We began with a nanobody, the lone variable domain of a heavy-chain antibody, and a target from an Armatimonadota bacterium, a protein of the nuclear transport factor 2 family. At the outset the nanobody had no reliable placement on that target, so we could not say which of its residues touched it.

The target sequence was: MTTQEIAVTLVELCRAGKLDEAYPTLFADNAVHIEGTGEVTTGLSAILANAEAFDAETAVSDVTVQGPFVHGDQFALHYAMTMTTKATGASMPFAEVALYEVSNGKIVSEKFLYGVG

The starting nanobody was: EVQLVESGGGLVQPGGSLRLSCAASGRTFGLLESGWFRQAPGKGRELVASINAAGTSTYYPDSVEGRFTISRDNAKRMVYLQMNSLRAEDTAVYYCAALQILSIGNSRRYWGQGTQVTVSS

Folding the sequences together gives this model.
Amino acid sequence: MTTQEIAVTLVELCRAGKLDEAYPTLFADNAVHIEGTGEVTTGLSAILANAEAFDAETAVSDVTVQGPFVHGDQFALHYAMTMTTKATGASMPFAEVALYEVSNGKIVSEKFLYGVG
Amino acid sequence: EVQLVESGGGLVQPGGSLRLSCAASGRTFGLLESGWFRQAPGKGRELVASINAAGTSTYYPDSVEGRFTISRDNAKRMVYLQMNSLRAEDTAVYYCAALQILSIGNSRRYWGQGTQVTVSS
């Protein structure tokens, strides 16, 4: 898949609420996840484990995705959503930019940019 | 990373009051959803109060509602738990906690070391 095909497919899956299908389909097994804090999670298995732990405590709704913004082997998306703590029902808005790198037809890096406050 | 340190625990008679404090520090500390959990001997850790980052919304389970009040002072990086009308069943180790939402599908929970509260006649 080209970088543009990957980017369009990821947007479609995110808008459909199917991010769990995106990881095994579009990501390399050795992909890295880089937080806005700089912390790195290496490997698709570890990335999926983090997502499962998040989903156990938090529900995501009202997802909007802007993009893709493609340049060469990289692209960016903007996400906006509502996050709800399952135990309390408390909700908050959340938004972030994601930067993706593609190599050999797979996403090898995802980096998230967000502000606090 | 965020570090949390609790204080204010102790021994109190039934019907009495205590105020717990939680000091937050750390290079990556921002305003976080915060809360208090407790763990009685032989039991799991349970939520007793939470407060959003702005301090405008709180939550309490039925077991403590009306008796416990969570508050925060973001300028001082402090979270407080005022516990009134204490009962023997409130005896537990109380933990300050904070939840950092990082990115979609990733979060981190921080815990303090705990402070003992004992309600005994």
């Amino acid at each position: 898949m080209t970088t543009q095909e990957i980017a369009v497919t990821l947007v479609e899956l995110c808008r459909a609420g199917k991010l769990d299908e995106a990881y095994p389909t579009l990501f390399a097994d050795n992909a890295v996840h880089i937080e806005g804090t700089g912390e790195v999670t290496t490997g698709l298995s570890a990335i999926l484990a983090n997502a499962e732990a998040f989903d156990a405590e938090t529900a995501v709704s009202d997802v909007t995705v802007q993009g893709p913004f493609v340049h060469g082997d990289q692209f960016a998306l903007h996400y906006a959503m509502t996050m709800t703590t399952k135990a309390t029902g408390a909700s908050m808005p959340f938004a972030e930019v994601a930067l993706y790198e593609v190599s050999n037809g797979k996403i090898v890096s995802e980096k998230f940019l967000y502000g606090v406050g | 990373e965020v570090q949390l340190v609790e204080s204010g625990g102790g021994l109190v008679q039934p019907g009495g009051s205590l105020r717990l404090s939680c000091a937050a520090s750390g290079r990556t500390f921002g305003l976080l959803e915060s809360g208090w959990f407790r763990q009685a001997p032989g039991k799991g850790r349970e939520l007793v109060a939470s407060i959003n980052a702005a301090g405008t919304s709180t939550y309490y389970p039925d077991s403590v509602e009306g008796r416990f009040t969570i508050s925060r002072d973001n300028a001082k990086r402090m979270v407080y738990l005022q516990m009134n009308s204490l009962r023997a069943e409130d005896t537990a180790v109380y933990y300050c906690a904070a939840l950092q939402i990082l990115s979609i599908g990733n979060s981190r929970r921080y815990w303090g070391q705990g402070t003992q509260v004992t309600v005994s006649s």

All the structures and binding effects here were computed rather than measured, and they may be mistaken. Residues are numbered sequentially along each chain, without an antibody numbering scheme. At each step a script mutated the current lead, meaning the best design so far, in its binding loops: CDR1, CDR2 and CDR3.

## Step 1: S50K+Y59T

The opening pair, S50K+Y59T in CDR2, ranked lower than the starting design. A small serine became a long, positively charged lysine, and an aromatic tyrosine shrank to threonine. Neither version settled convincingly on the target, so we had no contacts to explain the drop.

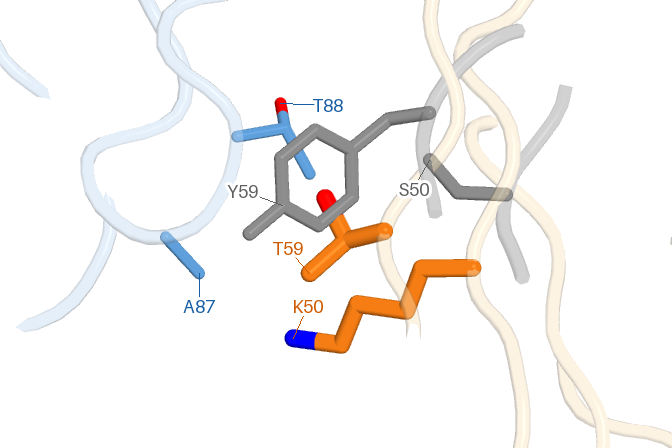
The S50K+Y59T mutations are shown near target A87 and T88, with old side chains gray, new ones orange and target residues blue. Each close-up shows one of several predicted models, with close polar atoms joined by dashes; only those that persist from model to model count as bonds in the text.

## Step 2: L102V

L102V, in CDR3, was predicted to be damaging. Valine kept the position hydrophobic, but it is shorter than leucine and branches closer to the backbone. With the placement still uncertain, we could not tell whether reach or loop shape had suffered.

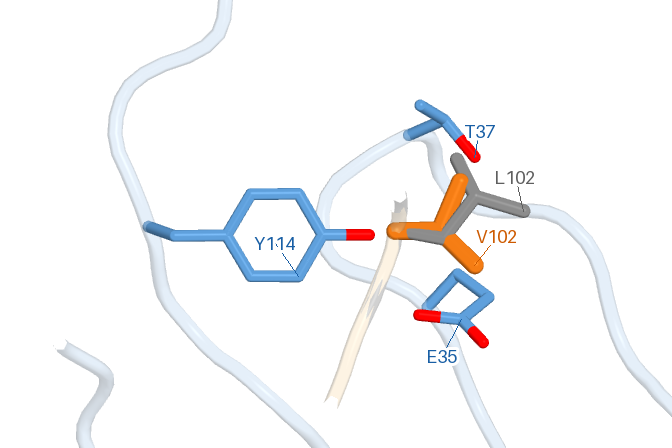
Binder mutation L102V is shown with target E35, T37 and Y114.

## Step 3: L31V+E33S

Over in CDR1, L31V+E33S ranked lower too. Both side chains got shorter, and the nanobody gave up a negative charge at position 33. No trustworthy interface appeared, and the two effects could not be separated.

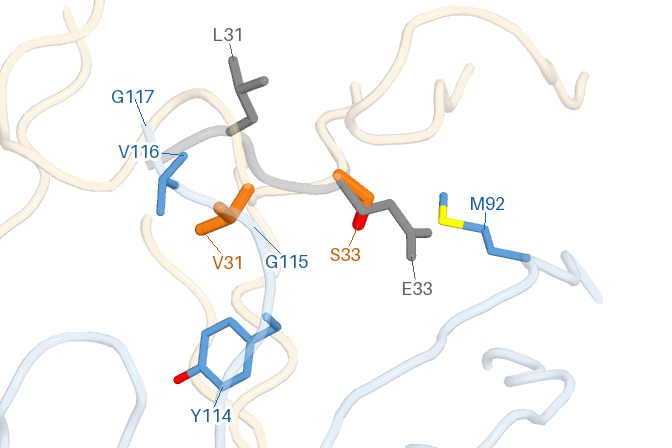
L31V+E33S is shown with target M92 and Y114 through G117, the old binder laid onto the new pose.

## Step 4: Y59W+S103E+R109K

Next came Y59W+S103E+R109K, and the prediction was that it did damage. It enlarged an aromatic ring in CDR2, added an acid to CDR3 and exchanged one basic residue for another. The binding geometry remained unresolved, leaving no grounds to blame any one mutation.

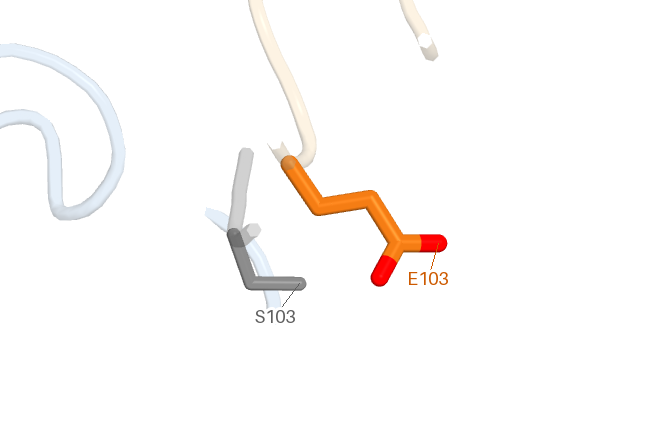
S103E is shown with the old binder laid onto the new pose and no target residue near enough to draw.

## Step 5: Q100L+S103D+N106S

Q100L+S103D+N106S, all in CDR3, ranked below the current lead. Position 100 became hydrophobic, 103 became acidic, and 106 stayed polar but smaller. This was the second setback involving an acid at 103, although each came with other mutations and neither offered dependable contacts.

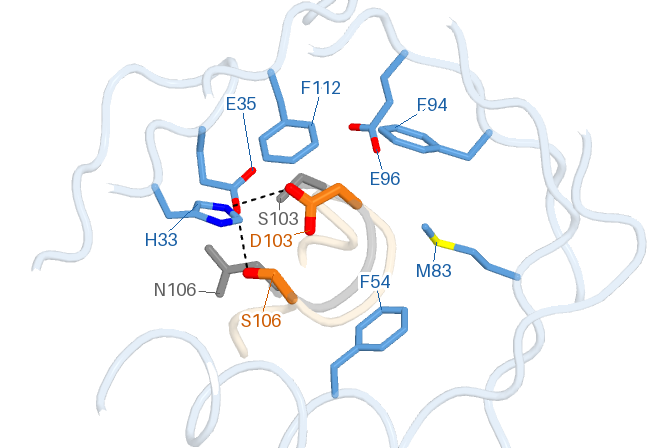
S103D and N106S are shown among target residues including H33, E35, E96 and F112.

## Step 6: I101D

On its own, I101D was predicted to be damaging. It replaced a hydrophobic CDR3 side chain with a short, charged one that is costly to take out of water. Perhaps this position needed to be buried, though the models were too uncertain to show it.

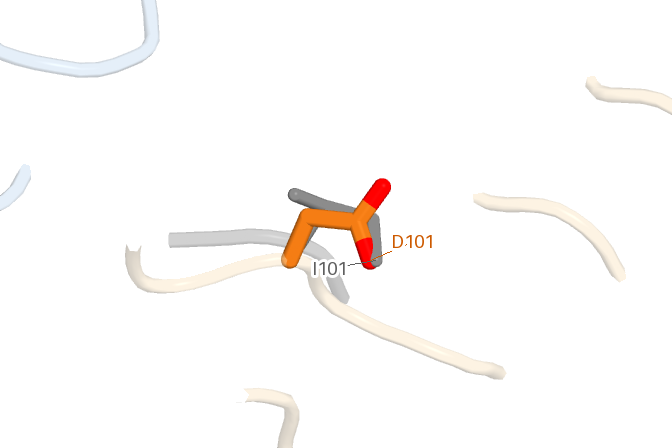
I101D is shown with the old binder laid onto the new pose, without any target residue in drawing range.

## Step 7: I104L+N106D

The ranking also went down with I104L+N106D. Both CDR3 mutations roughly preserved size, one moving a branch point and the other turning a neutral amide into an acid. Shape or charge might have mattered, but we still lacked a credible complex in which to check.

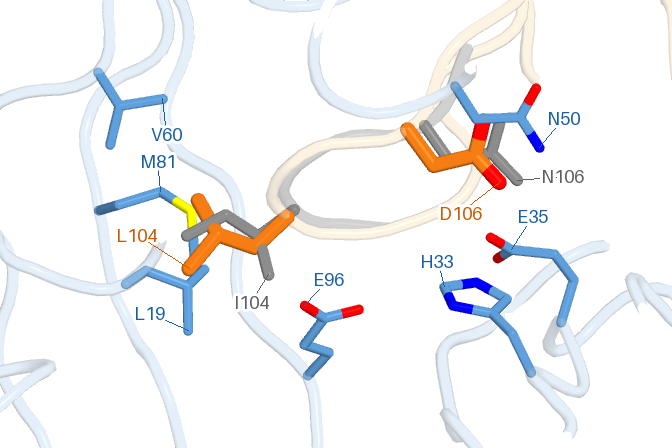
I104L+N106D is shown with target residues including L19, H33, E35 and M81.

## Step 8: R109L

R109L ranked lower. Leucine removed both the positive charge and the hydrogen-bonding groups of this CDR3 arginine. That suggested the arginine was useful, without revealing a partner, since neither design had a well-defined position on the target.

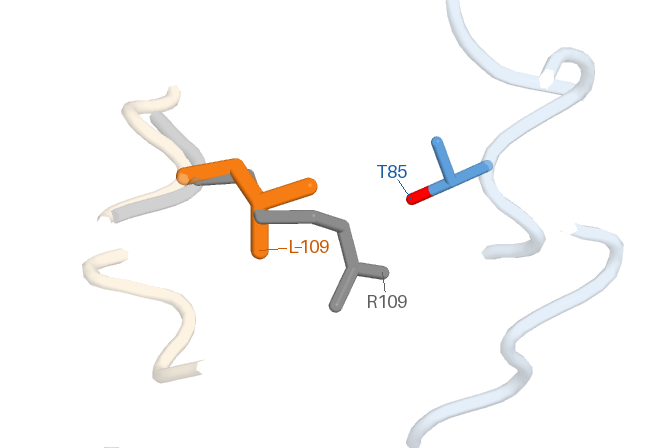
Binder mutation R109L is shown with target T85, the old binder laid onto the new pose.

## Step 9: L102I+G105R

For L102I+G105R, the predicted effect was again damaging. Within CDR3, leucine became its isomer and a flexible glycine became a large, charged arginine. The nanobody still found no convincing seat, and the cause stayed open.

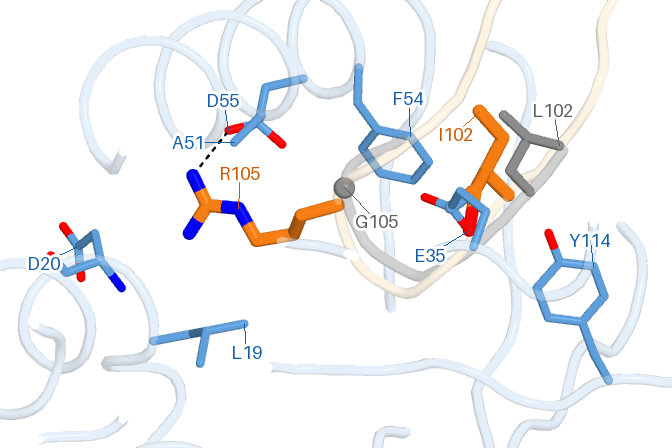
L102I+G105R is shown with target residues including L19, D20, F54, D55 and Y114.

## Step 10: A54S

A54S was predicted to be tolerated, ranking about level with the current lead. It added just a hydroxyl group to CDR2 and left the placement as doubtful as before. We kept the alanine.

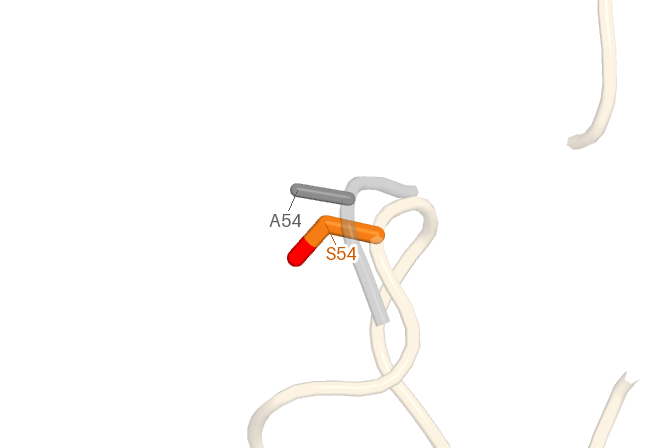
A54S is shown on the binder, with no target residue close enough to include.

## Step 11: G30S

With G30S, the ranking was essentially unchanged. Serine makes the backbone less flexible than glycine does, but in CDR1 that did nothing to resolve an interface. The starting design remained the current lead.

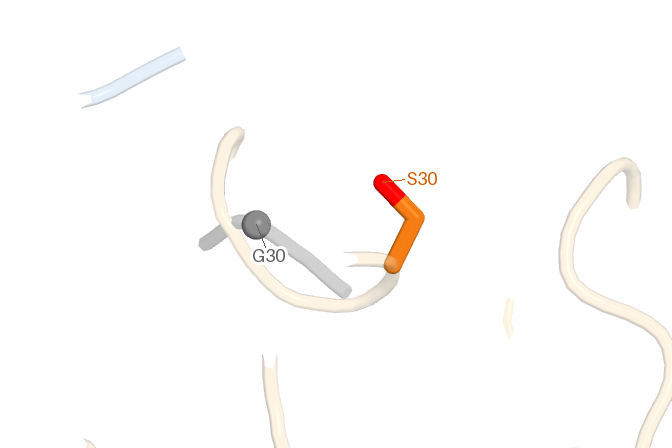
G30S is shown with the old binder laid onto the new pose and no target residue within drawing distance.

## Step 12: R108S

R108S, in CDR3, ranked higher and became the current lead. For the first time we had a placement reliable enough to read. The nanobody's L32 rested against target S91 and M92, its E33 lay against target T88, and the backbone of its G105 formed a hydrogen bond with that of target A51.

The new serine itself made no consistent contact, so the contacts did not explain the gain. Removing a long, charged side chain may have relieved an obstruction or let the loop adopt a more suitable shape.

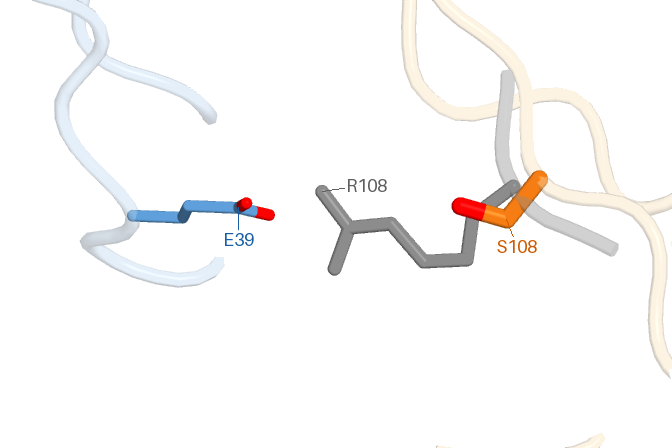
Binder mutation R108S is shown with target E39.

## Step 13: G105Y

G105Y was predicted to be severely damaging. The CDR3 glycine had been making that backbone hydrogen bond to A51, on a target helix, and with tyrosine in its place the whole complex became uncertain again. One possible reading was that this version of the nanobody could not accommodate a large ring so close to the helix. We stayed with the R108S design.

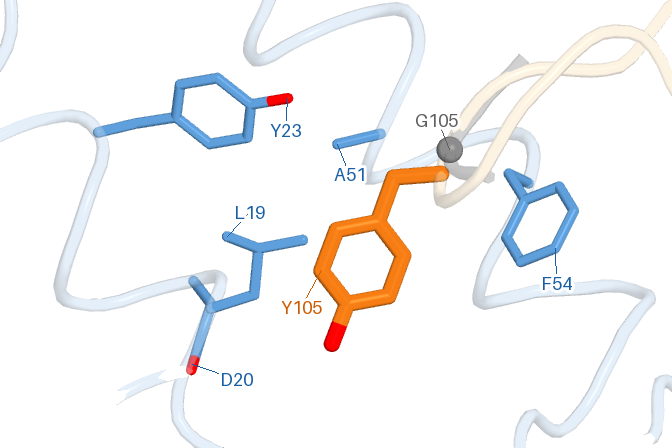
G105Y is shown with target L19, D20, Y23, A51 and F54.

## Step 14: L32I+L99Y+G105Y

The combination L32I+L99Y+G105Y ranked higher, and all three mutations were carried forward. In CDR1, I32 kept the leucine's contacts with target S91 and M92 and extended them to M83, T85 and A90. That largely nonpolar strand surface is a natural match for a branched hydrocarbon side chain.

In CDR3, L99 had only grazed target E57, T58 and T85. Y99 lay against E57 and T85 and formed a hydrogen bond to T58, as a longer side chain with a polar tip can. Y105 nestled against target L19, A51 and F54, hydrophobic helix residues well suited to a ring. The nanobody's I104 also gained contact with target L19, while its E33 lost contact with T88.

So the same tyrosine that had been so costly alone was now part of an improvement. Presumably one or both accompanying mutations changed the fit enough to admit it, but we could not divide up the credit.

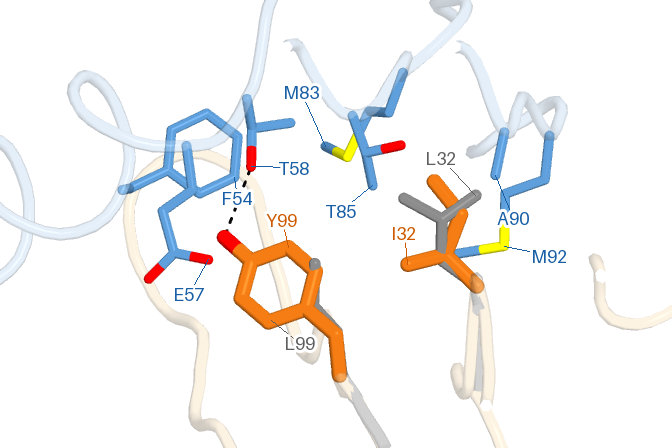
L32I and L99Y are shown with target residues including E57, T58, M83, T85 and M92.

## Step 15: F29L+Q100F

F29L+Q100F was predicted to be advantageous, and it took over as the current lead. In CDR1, F29 had touched the target's loop residues T37, Y114 and V116. The smaller L29 let go of T37 but kept the hydrophobic pair. In CDR3, neither glutamine nor phenylalanine at 100 engaged the target consistently.

The added contacts appeared elsewhere: the nanobody's E33 returned to target T88, and its I104 reached target F112. That pointed to an indirect effect, perhaps a shift in how the loops sat, which either mutation could have caused.

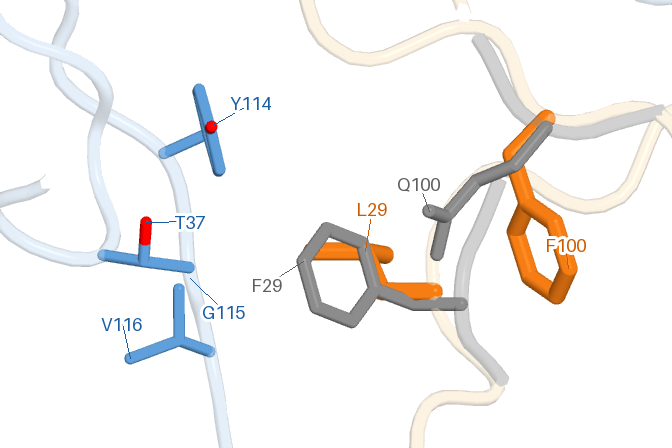
F29L+Q100F is shown with target T37, Y114, G115 and V116.

## Step 16: E33F

E33F ranked far lower. The CDR1 glutamate had lain along target T85, T88 and A90, with a hydrogen bond to T88. With phenylalanine, the nanobody no longer had a dependable placement. A rigid ring cannot replace that bond and may have been too bulky for the spot, so this threonine-rich edge appeared to prefer a flexible, polar partner.

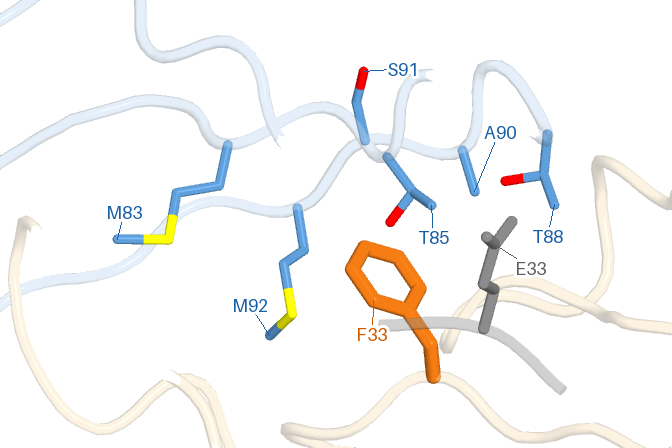
Binder mutation E33F is shown with target residues including T85, T88 and A90.

## Step 17: L29V+Y105N

L29V+Y105N was predicted to be tolerated, with little change in rank. In CDR1, valine kept target V116 and touched G115 instead of Y114. In CDR3, asparagine stayed against target A51 but lost the tyrosine's contacts with L19 and F54, along with the backbone hydrogen bond. The nanobody's I101 also slipped away from target M92.

The contacts did not explain why those losses cost so little. Evidently a ring at 105 was dispensable, at least alongside V29. With nothing gained, we kept L29 and Y105.

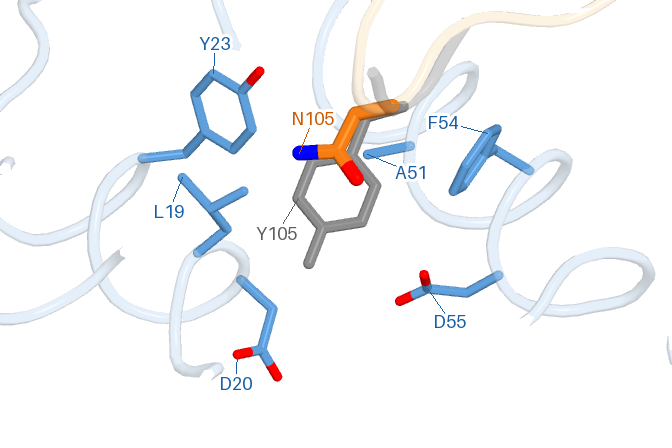
Y105N is shown with target residues including L19, A51, F54 and D55.

## Step 18: I101Q+R109N

The prediction for I101Q+R109N, both in CDR3, was heavily damaging. I101 had sat against a hydrophobic cluster of target F54, M83, M92 and F94, while R109 had formed a salt bridge with target E57. After the mutations, the interface could no longer be modelled with confidence.

Glutamine would bring a polar amide into that oily cluster, and asparagine has neither the charge nor the reach of arginine. This step could not separate the two, but I101D and R109L had each ranked lower alone, which suggested that both positions mattered.

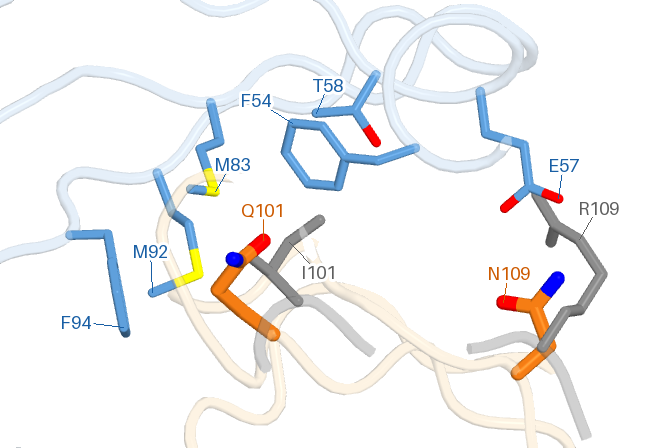
I101Q+R109N is shown with target residues including F54, E57, M83, M92 and F94.

## Step 19: Y99G+Y105G

Y99G+Y105G ranked far below the current lead. The nanobody's Y99 had been hydrogen-bonded to target T58 and leaning on T85, and its Y105 had covered target L19, A51 and F54. With glycine at both sites, no reliable placement survived.

Stripping two rings probably removed useful surface and loosened CDR3. Since earlier leads had carried glycine at 105, and asparagine there had been tolerated, suspicion fell more on position 99, although it was never tested alone.

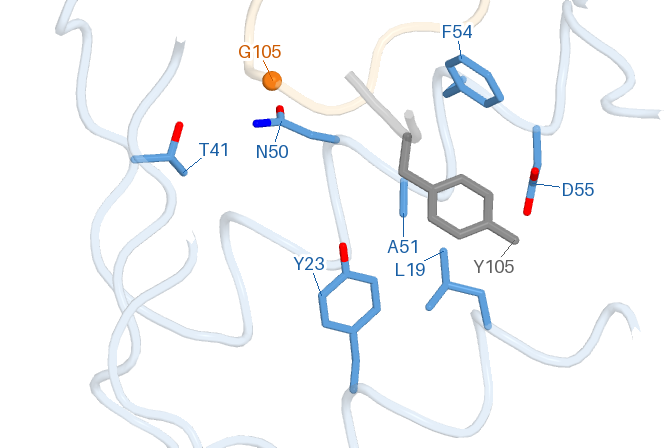
Y105G is shown with target residues including L19, Y23, A51 and F54, the variant laid onto the earlier design's pose.

## The final design and what the target favored

The best design overall was the one from step 15, carrying F29L+L32I+L99Y+Q100F+G105Y+R108S. It ranked far higher than the start, and its predicted interface was confidently defined.

Its sequence was: EVQLVESGGGLVQPGGSLRLSCAASGRTLGLIESGWFRQAPGKGRELVASINAAGTSTYYPDSVEGRFTISRDNAKRMVYLQMNSLRAEDTAVYYCAAYFILSIYNSSRYWGQGTQVTVSS

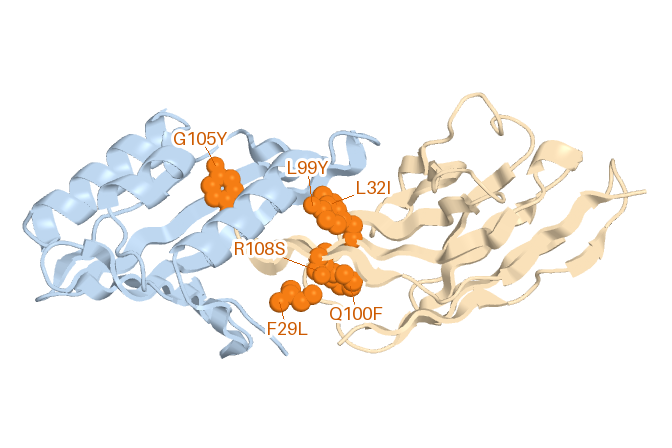
The whole final complex is shown with the target pale blue, the binder pale orange and side chains that differ from the start as orange spheres.

So what did this target want? The predictions favored a hydrophobic center, with branched, nonpolar side chains at nanobody positions 32, 101 and 104. I32 and I101 shared target M83 and M92, with I101 also meeting F54 and F94. I104 lay against target L19, M81, M83 and F112, and its backbone formed a hydrogen bond to E96. Off to the side, leucine or valine at 29 served against target V116.

Around that center, the models favored matched polar partners: the nanobody's E33 for target T88, its Y99 for T58 and its positively charged R109 for E57. The nanobody's S103 formed hydrogen bonds to target H33 and E35, and its N106 to E35. Those acidic surroundings argued for neutral, polar residues at 103 and 106, though acids there were only tried in combinations. CDR2 added contact with target T88 through S50 and Y59.

The predictions also favored serine over arginine at 108, away from any steady contact. They argued against a polar or charged residue at 101, a phenylalanine at 33, losing the arginine at 109, and glycines at both 99 and 105. Tyrosine at 105 could cover target L19, A51 and F54, but it was favored only when it arrived together with I32 and Y99.